Researcher: Which surface of the target does this nanobody cover?

Modeller: It covers an exposed strand and the neighboring helices of adenain from Trichonephila clavipes. All structures and binding effects here are predictions and may be mistaken.

Researcher: The target sequence is: MDGNQIQFILSHDPVTAPFFRGVYASDTIPILKKKSTIVVNLDASSQPGSHWLAFYHENNCIEFFDSYGYPPEYYGEGFRDFVSKFSTVSWNCIPFQSPTSNVCGAYCIYFIFKRSQGNSMYSITNTLLHCQKNDFRIFQFVKKRYGVRMIFRQ

The starting nanobody, numbered sequentially rather than by an antibody scheme, is: QVQLQESGGGLVQAGGSLRLSCAASGSSDPFSRMDWDRQAPGKQRELVATILRSGSAKYADSVKGRFTISRDNAKNTVYLQMNSLKPEDTAVYYCNARFINRYGIATRYWGQGTQVTVSS

Co-folded model of the target and the binder:
Amino acid sequence: MDGNQIQFILSHDPVTAPFFRGVYASDTIPILKKKSTIVVNLDASSQPGSHWLAFYHENNCIEFFDSYGYPPEYYGEGFRDFVSKFSTVSWNCIPFQSPTSNVCGAYCIYFIFKRSQGNSMYSITNTLLHCQKNDFRIFQFVKKRYGVRMIFRQ
Amino acid sequence: QVQLQESGGGLVQAGGSLRLSCAASGSSDPFSRMDWDRQAPGKQRELVATILRSGSAKYADSVKGRFTISRDNAKNTVYLQMNSLKPEDTAVYYCNARFINRYGIATRYWGQGTQVTVSS
């Protein structure tokens, strides 16, 4: 799943579109001042993209969702600097995605969809903790809801 | 809502000592990690000392042997004992606390900072 697909999906879903600011490279992350969501690629704008990350911002609190469960600073100084501007930073420190699967973009769409519906990060994380085969479930969610041609690779 | 309050900063002559405190309130969970960072004028913020819930501590090389981090679990408070202070230790000292809940969500909070000034 590439950045153009993610941009199209989240900009046109009536649940996510009101808050979705866009898809960004790691070196182009915008200033967030109001309730908003973004998807960020691990790579800089000069690179083809390798891993997708999701942010939710509200009231100077930033939530960082990584399907691999790493903290923001793991991905470099750009992410560390970005999150340090907020009074509170939260992130999932438990991995949900298999290291061999290709569904990180789908996880970002799922997180943003559920968060935009009003579900808390705790509720979303709790669901993922108590379900099996999350990679396939998340793949199926995106494929069924958006009709996107995707190849599931475990 | 977690709040962190630093105290104990001030003006001290080189070779002197100060004890910083960081009191955490607003959480029913104990912190998993608490750090002291410092930022001197015109420099980047740097890690000074870390204490884990277990009581295990780590120090930056520049303060090892002079600074001691400790905790009081009953007061949910962390201390930084700073001995043999040097002018180079002059900075704003910040505490930050990391909490991890049962759902695997980590949250980091920053304190407001306390000024330490070491005169020669």

What do Tyr103Asn and Ala106Met do in its CDR3 loop?

Modeller: Tyr103 rests against target Tyr122 and Asn126, while Ala106 pairs backbones with target Trp91. The variant scores far above the start and becomes the working design. Asn103 adds a hydrogen bond to Tyr122's backbone and reaches target Leu129. Met106 keeps the pairing and extends to target Cys93. Either gain could contribute.

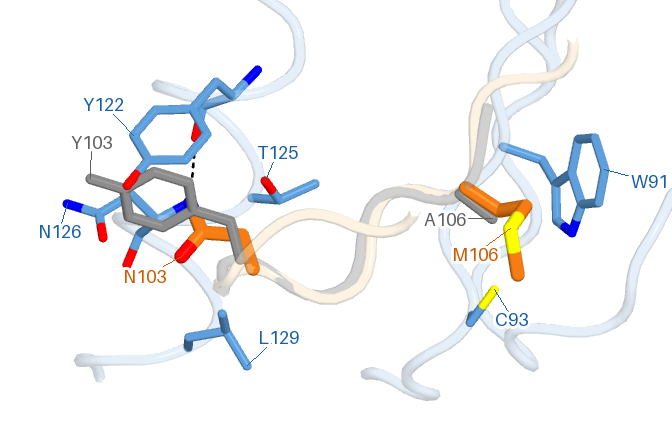
Tyr103Asn and Ala106Met, old side chains gray and new orange, with target Trp91, Cys93 and Tyr122 in blue. In every panel, a dashed line is a polar contact in that particular model; some don't hold up in repeat predictions, and the text doesn't count them.

Researcher: What about Asn101Val, Asn103Asp, Gly104Glu and Arg108Lys?

Modeller: Both asparagines touch target Tyr122, Gly104 pairs backbones with Cys93, and Arg108 contacts Phe86, Val89 and Trp91. This scores below the working design. Glu104 reaches the target's Tyr122 helix, but positions 101 and 103 leave it and the hydrogen bond to Phe86 disappears, apparently a poor exchange.

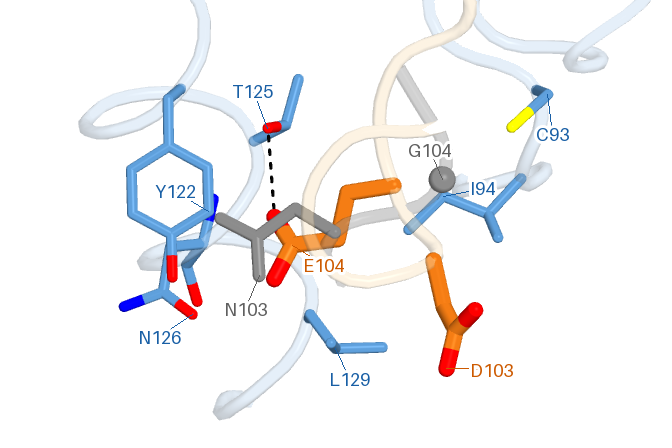
Gly104Glu and Asn103Asp beside target Cys93, Tyr122 and Asn126.

Researcher: And Arg98Val, Ile100Ser, Asn101Lys and Arg108Glu?

Modeller: Arg98 forms a salt bridge with target Glu73; the others touch Cys93, Tyr122 and Val89, respectively. The set is computed to be strongly unfavorable. New salt bridges to target Arg80 seemingly cannot offset losing the Glu73 bridge and some packing.

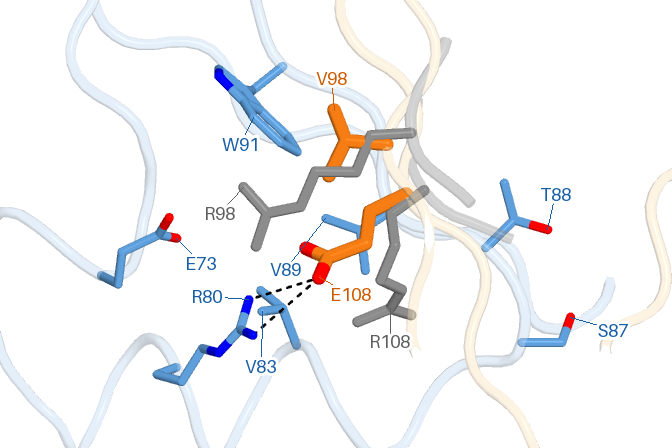
Arg108Glu and Arg98Val with target Glu73, Arg80 and Trp91.

Researcher: How do Arg98Val, Asn103Arg, Ile105Val and Met106Ile fare?

Modeller: Arg98 and Met106 lie against target Trp91, Asn103 against the helix, and Ile105 against Met121, Tyr122 and Thr125. The variant scores far below the working design. No reliable binding arrangement emerges, so contacts cannot say why.

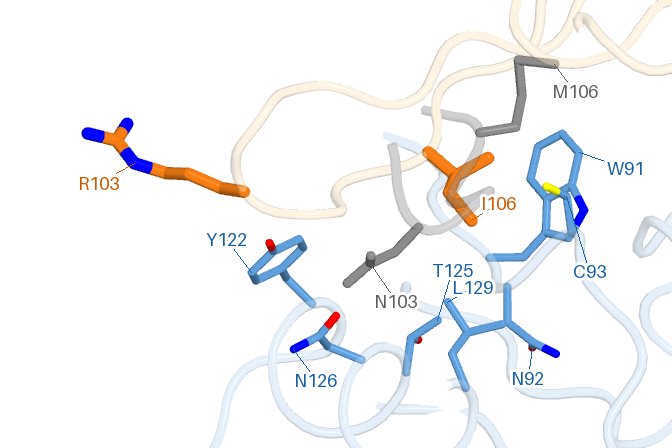
Met106Ile and Asn103Arg with target Trp91 and Tyr122.

Researcher: What comes of Phe31Leu, Ala57Ile, Asn103Val and Arg108Leu?

Modeller: The first two have no lasting target contacts. Asn103 and Arg108 hydrogen-bond to the target backbone at Tyr122 and Phe86. The combination is computed to be favorable and is carried forward. Both bonds go, but Val103 still covers target Tyr122, Asn126 and Leu129, and Leu108 retains backbone pairing with Val89 and packing against Trp91. Nonpolar side chains may suffice at both sites.

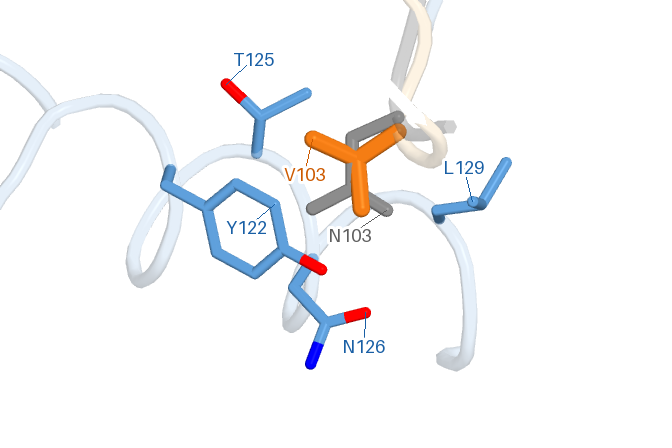
Asn103Val beside target Tyr122, Asn126 and Leu129.

Researcher: Then Val103Met, Leu108Asn and Tyr109Trp?

Modeller: Val103 meets the target helix, Leu108 meets Trp91, and Tyr109 meets Thr88. This scores far below the working design, with a placement too uncertain to reveal the cause.

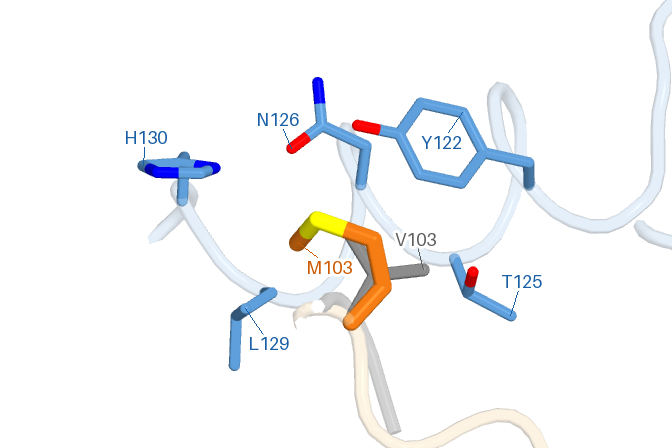
Val103Met with target Tyr122, Asn126 and Leu129.

Researcher: What about Ser32Tyr, Lys58Asp, Ile100Leu and Leu108Ile?

Modeller: Ser32 and Lys58 lack persistent target contacts, Ile100 grazes target Cys93, and Leu108 engages Val89 and Trp91. The result is computed to be unfavorable. The contacts are essentially unchanged and do not explain it.

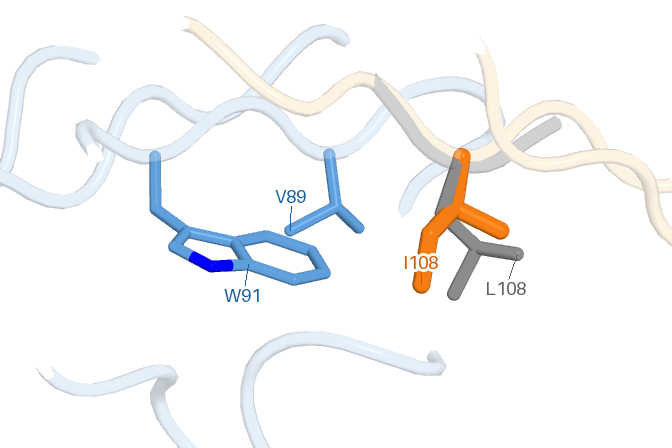
Leu108Ile beside target Val89 and Trp91.

Researcher: And Arg98Leu, Ile105Leu, Thr107Ile and Leu108Ile?

Modeller: Thr107 hydrogen-bonds to target Ser90, while the others contact Glu73, Met121 and Trp91, respectively. The variant scores far below the working design and cannot be placed reliably. Nonpolar side chains offer neither a salt bridge nor a hydroxyl, which may matter.

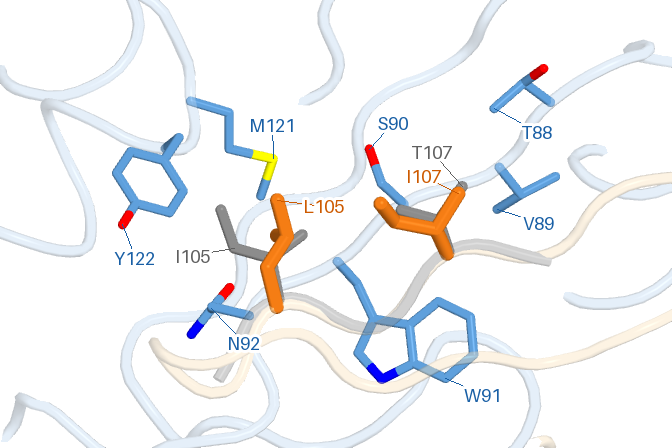
Ile105Leu and Thr107Ile with target Ser90 and Met121.

Researcher: What happens with Arg98Ile and Gly104Ile?

Modeller: Arg98 bridges to target Glu73, and Gly104 bonds to Cys93. The pair is computed to be highly unfavorable. The bridge disappears, and Ile104 takes over the helix contacts that Val103 loses. As with glutamate, a side chain at 104 seems to displace its neighbor.

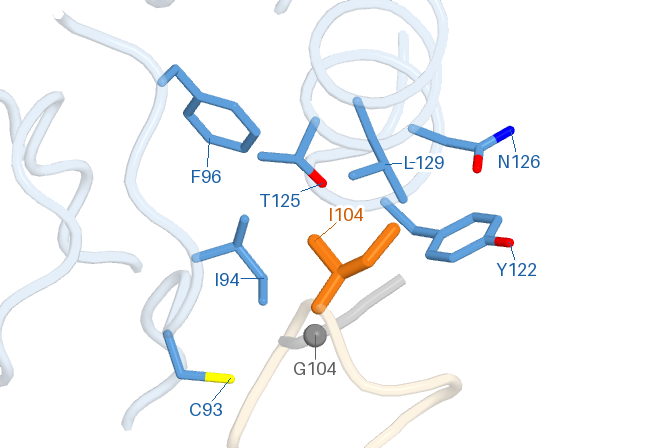
Gly104Ile beside target Cys93, Tyr122 and Leu129.

Researcher: How about Arg102Glu, Ile105Gly, Met106Phe and Tyr109Val?

Modeller: Arg102 brushes target Tyr122, Ile105 sits against the helix, and Met106 and Tyr109 line the strand. This scores far below the working design. Its binding geometry is unresolved, though glycine would remove Ile105's hydrophobic packing.

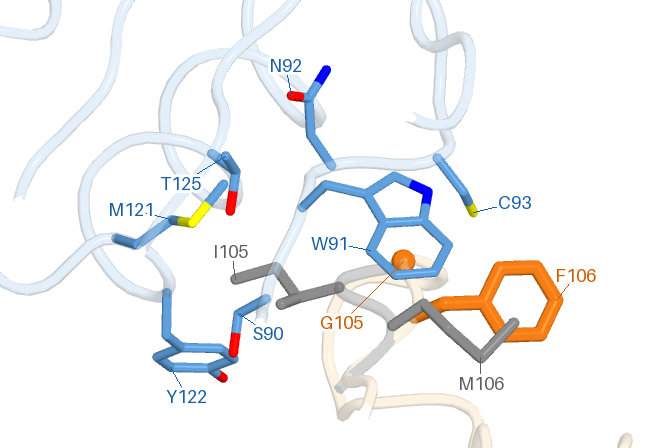
Met106Phe and Ile105Gly with target Trp91, Met121 and Tyr122.

Researcher: And Arg98Tyr, Leu108Tyr and Tyr109Leu?

Modeller: Arg98 and Leu108 both touch target Trp91, and Tyr109 touches Thr88. The variant scores below the working design. Both new tyrosines still meet Trp91, but the Glu73 bridge is lost and Leu109 makes only faint contact, plausibly explaining the decline.

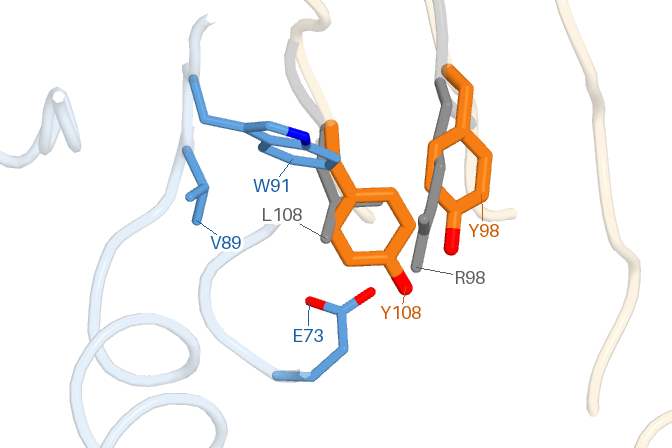
Leu108Tyr and Arg98Tyr with target Glu73, Val89 and Trp91.

Researcher: What about Ser32Ile, Ile100Leu and Arg102Asp?

Modeller: Ser32 has no regular target partner, while Ile100 and Arg102 only skim target Cys93 and Tyr122. This scores above the working design and replaces it. Asp102 now packs against Tyr122 and hydrogen-bonds to it; a short carboxylate is a good acceptor for tyrosine's hydroxyl. The other two gain no contacts, though they may still contribute.

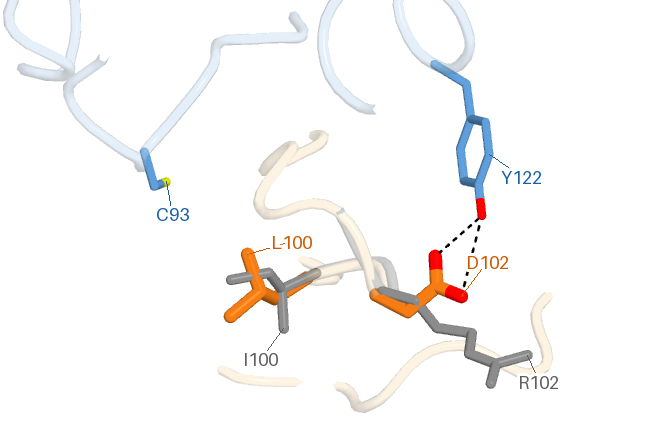
Arg102Asp and Ile100Leu beside target Cys93 and Tyr122.

Researcher: How do Arg98Lys and Ile105Tyr fare?

Modeller: Arg98 pairs with target Glu73, and Ile105 nestles against Met121, Tyr122 and Thr125. The replacements are computed to be strongly unfavorable. Lys98 loses the bridge despite its charge, and Tyr105 trades target Thr125 for Ser90. Arginine's reach and isoleucine's shape may both matter.

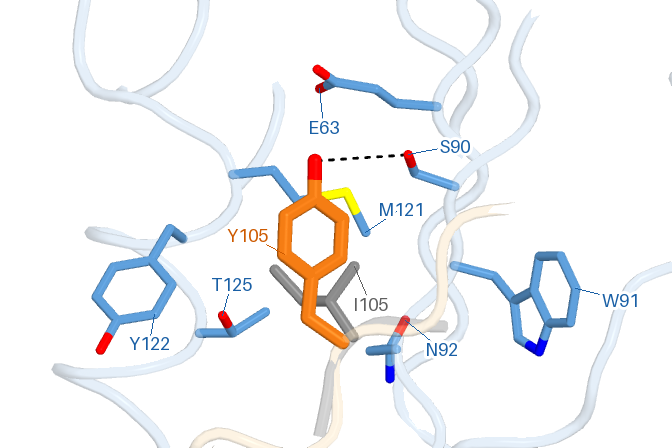
Ile105Tyr with target Ser90, Met121 and Tyr122.

Researcher: Then Arg98Val, Val103His, Ile105Trp and Tyr109Leu?

Modeller: The original residues contact target Glu73, Leu129, Met121 and Thr88, respectively. The variant scores far below the working design, and without a dependable structure the cause stays open.

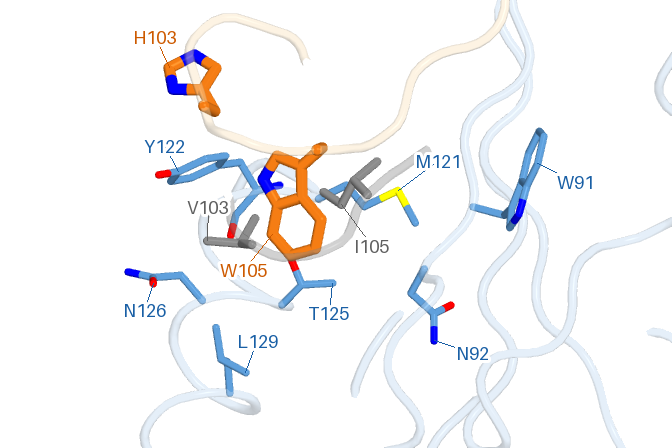
Ile105Trp and Val103His, overlaid on the earlier design's pose, with target Met121, Tyr122 and Leu129.

Researcher: What do Val103Gln, Met106Trp and Thr107Val do?

Modeller: Val103 lies on the target helix, Met106 spans Trp91 and Cys93, and Thr107 bonds to Ser90. They are computed to be very unfavorable replacements. Placement is uncertain, but tryptophan's bulk or the missing hydroxyl could be responsible.

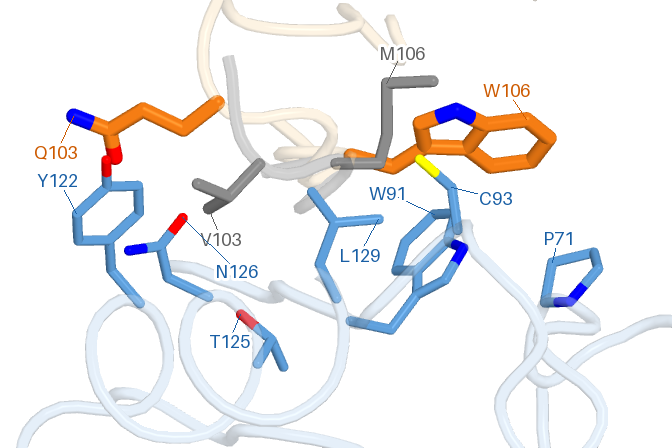
Met106Trp and Val103Gln with target Trp91, Cys93 and Tyr122.

Researcher: And Leu100Ile, Ile105Ala, Thr107Tyr and Tyr109Asp?

Modeller: Leu100 grazes target Cys93, and the others contact Met121, Ser90 and Thr88, respectively. This scores far below the working design. No trustworthy complex emerges, so lost packing is only a guess.

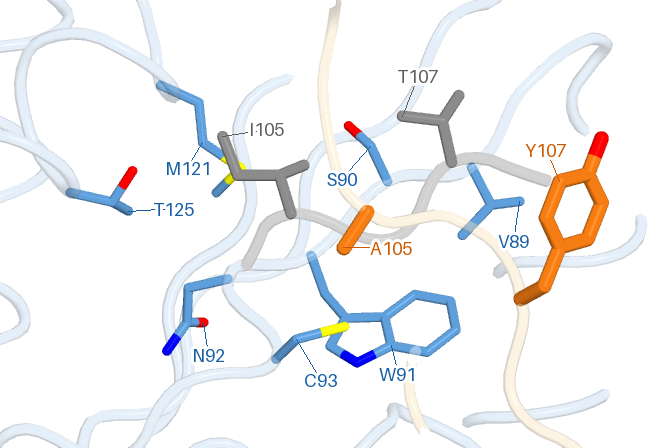
Ile105Ala and Thr107Tyr with target Ser90, Met121 and Thr125.

Researcher: Which design is best overall?

Modeller: The one carrying Phe31Leu, Ser32Ile, Ala57Ile, Ile100Leu, Arg102Asp, Tyr103Val, Ala106Met and Arg108Leu. It scores far above the start, with a confidently predicted interface. Its sequence is: QVQLQESGGGLVQAGGSLRLSCAASGSSDPLIRMDWDRQAPGKQRELVATILRSGSIKYADSVKGRFTISRDNAKNTVYLQMNSLKPEDTAVYYCNARFLNDVGIMTLYWGQGTQVTVSS

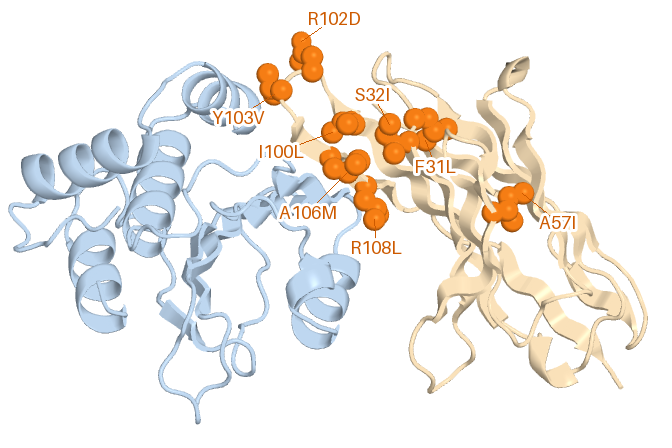
The final complex, target pale blue and binder pale orange, with side chains that differ from the start as orange spheres.

Researcher: What does this target want from a binder?

Modeller: The predictions favor a CDR3 running along the target strand, with binder Gly104, Met106 and Leu108 pairing backbones with target Cys93, Trp91 and Val89. Moderately sized nonpolar side chains supply the packing: Val103 and Ile105 on the helix, Met106 and Leu108 on Trp91. Around them, binder Arg98 bridges to target Glu73, Asp102 bonds to Tyr122, Thr107 bonds to Ser90, and aromatic Tyr109 covers Thr88.

Replacements always come in groups, so individual preferences remain inferences. Still, every variant that replaces Arg98, Gly104, Ile105, Thr107 or Tyr109 scores below its working design. The predictions favor keeping those five and avoiding bulky aromatics at 106.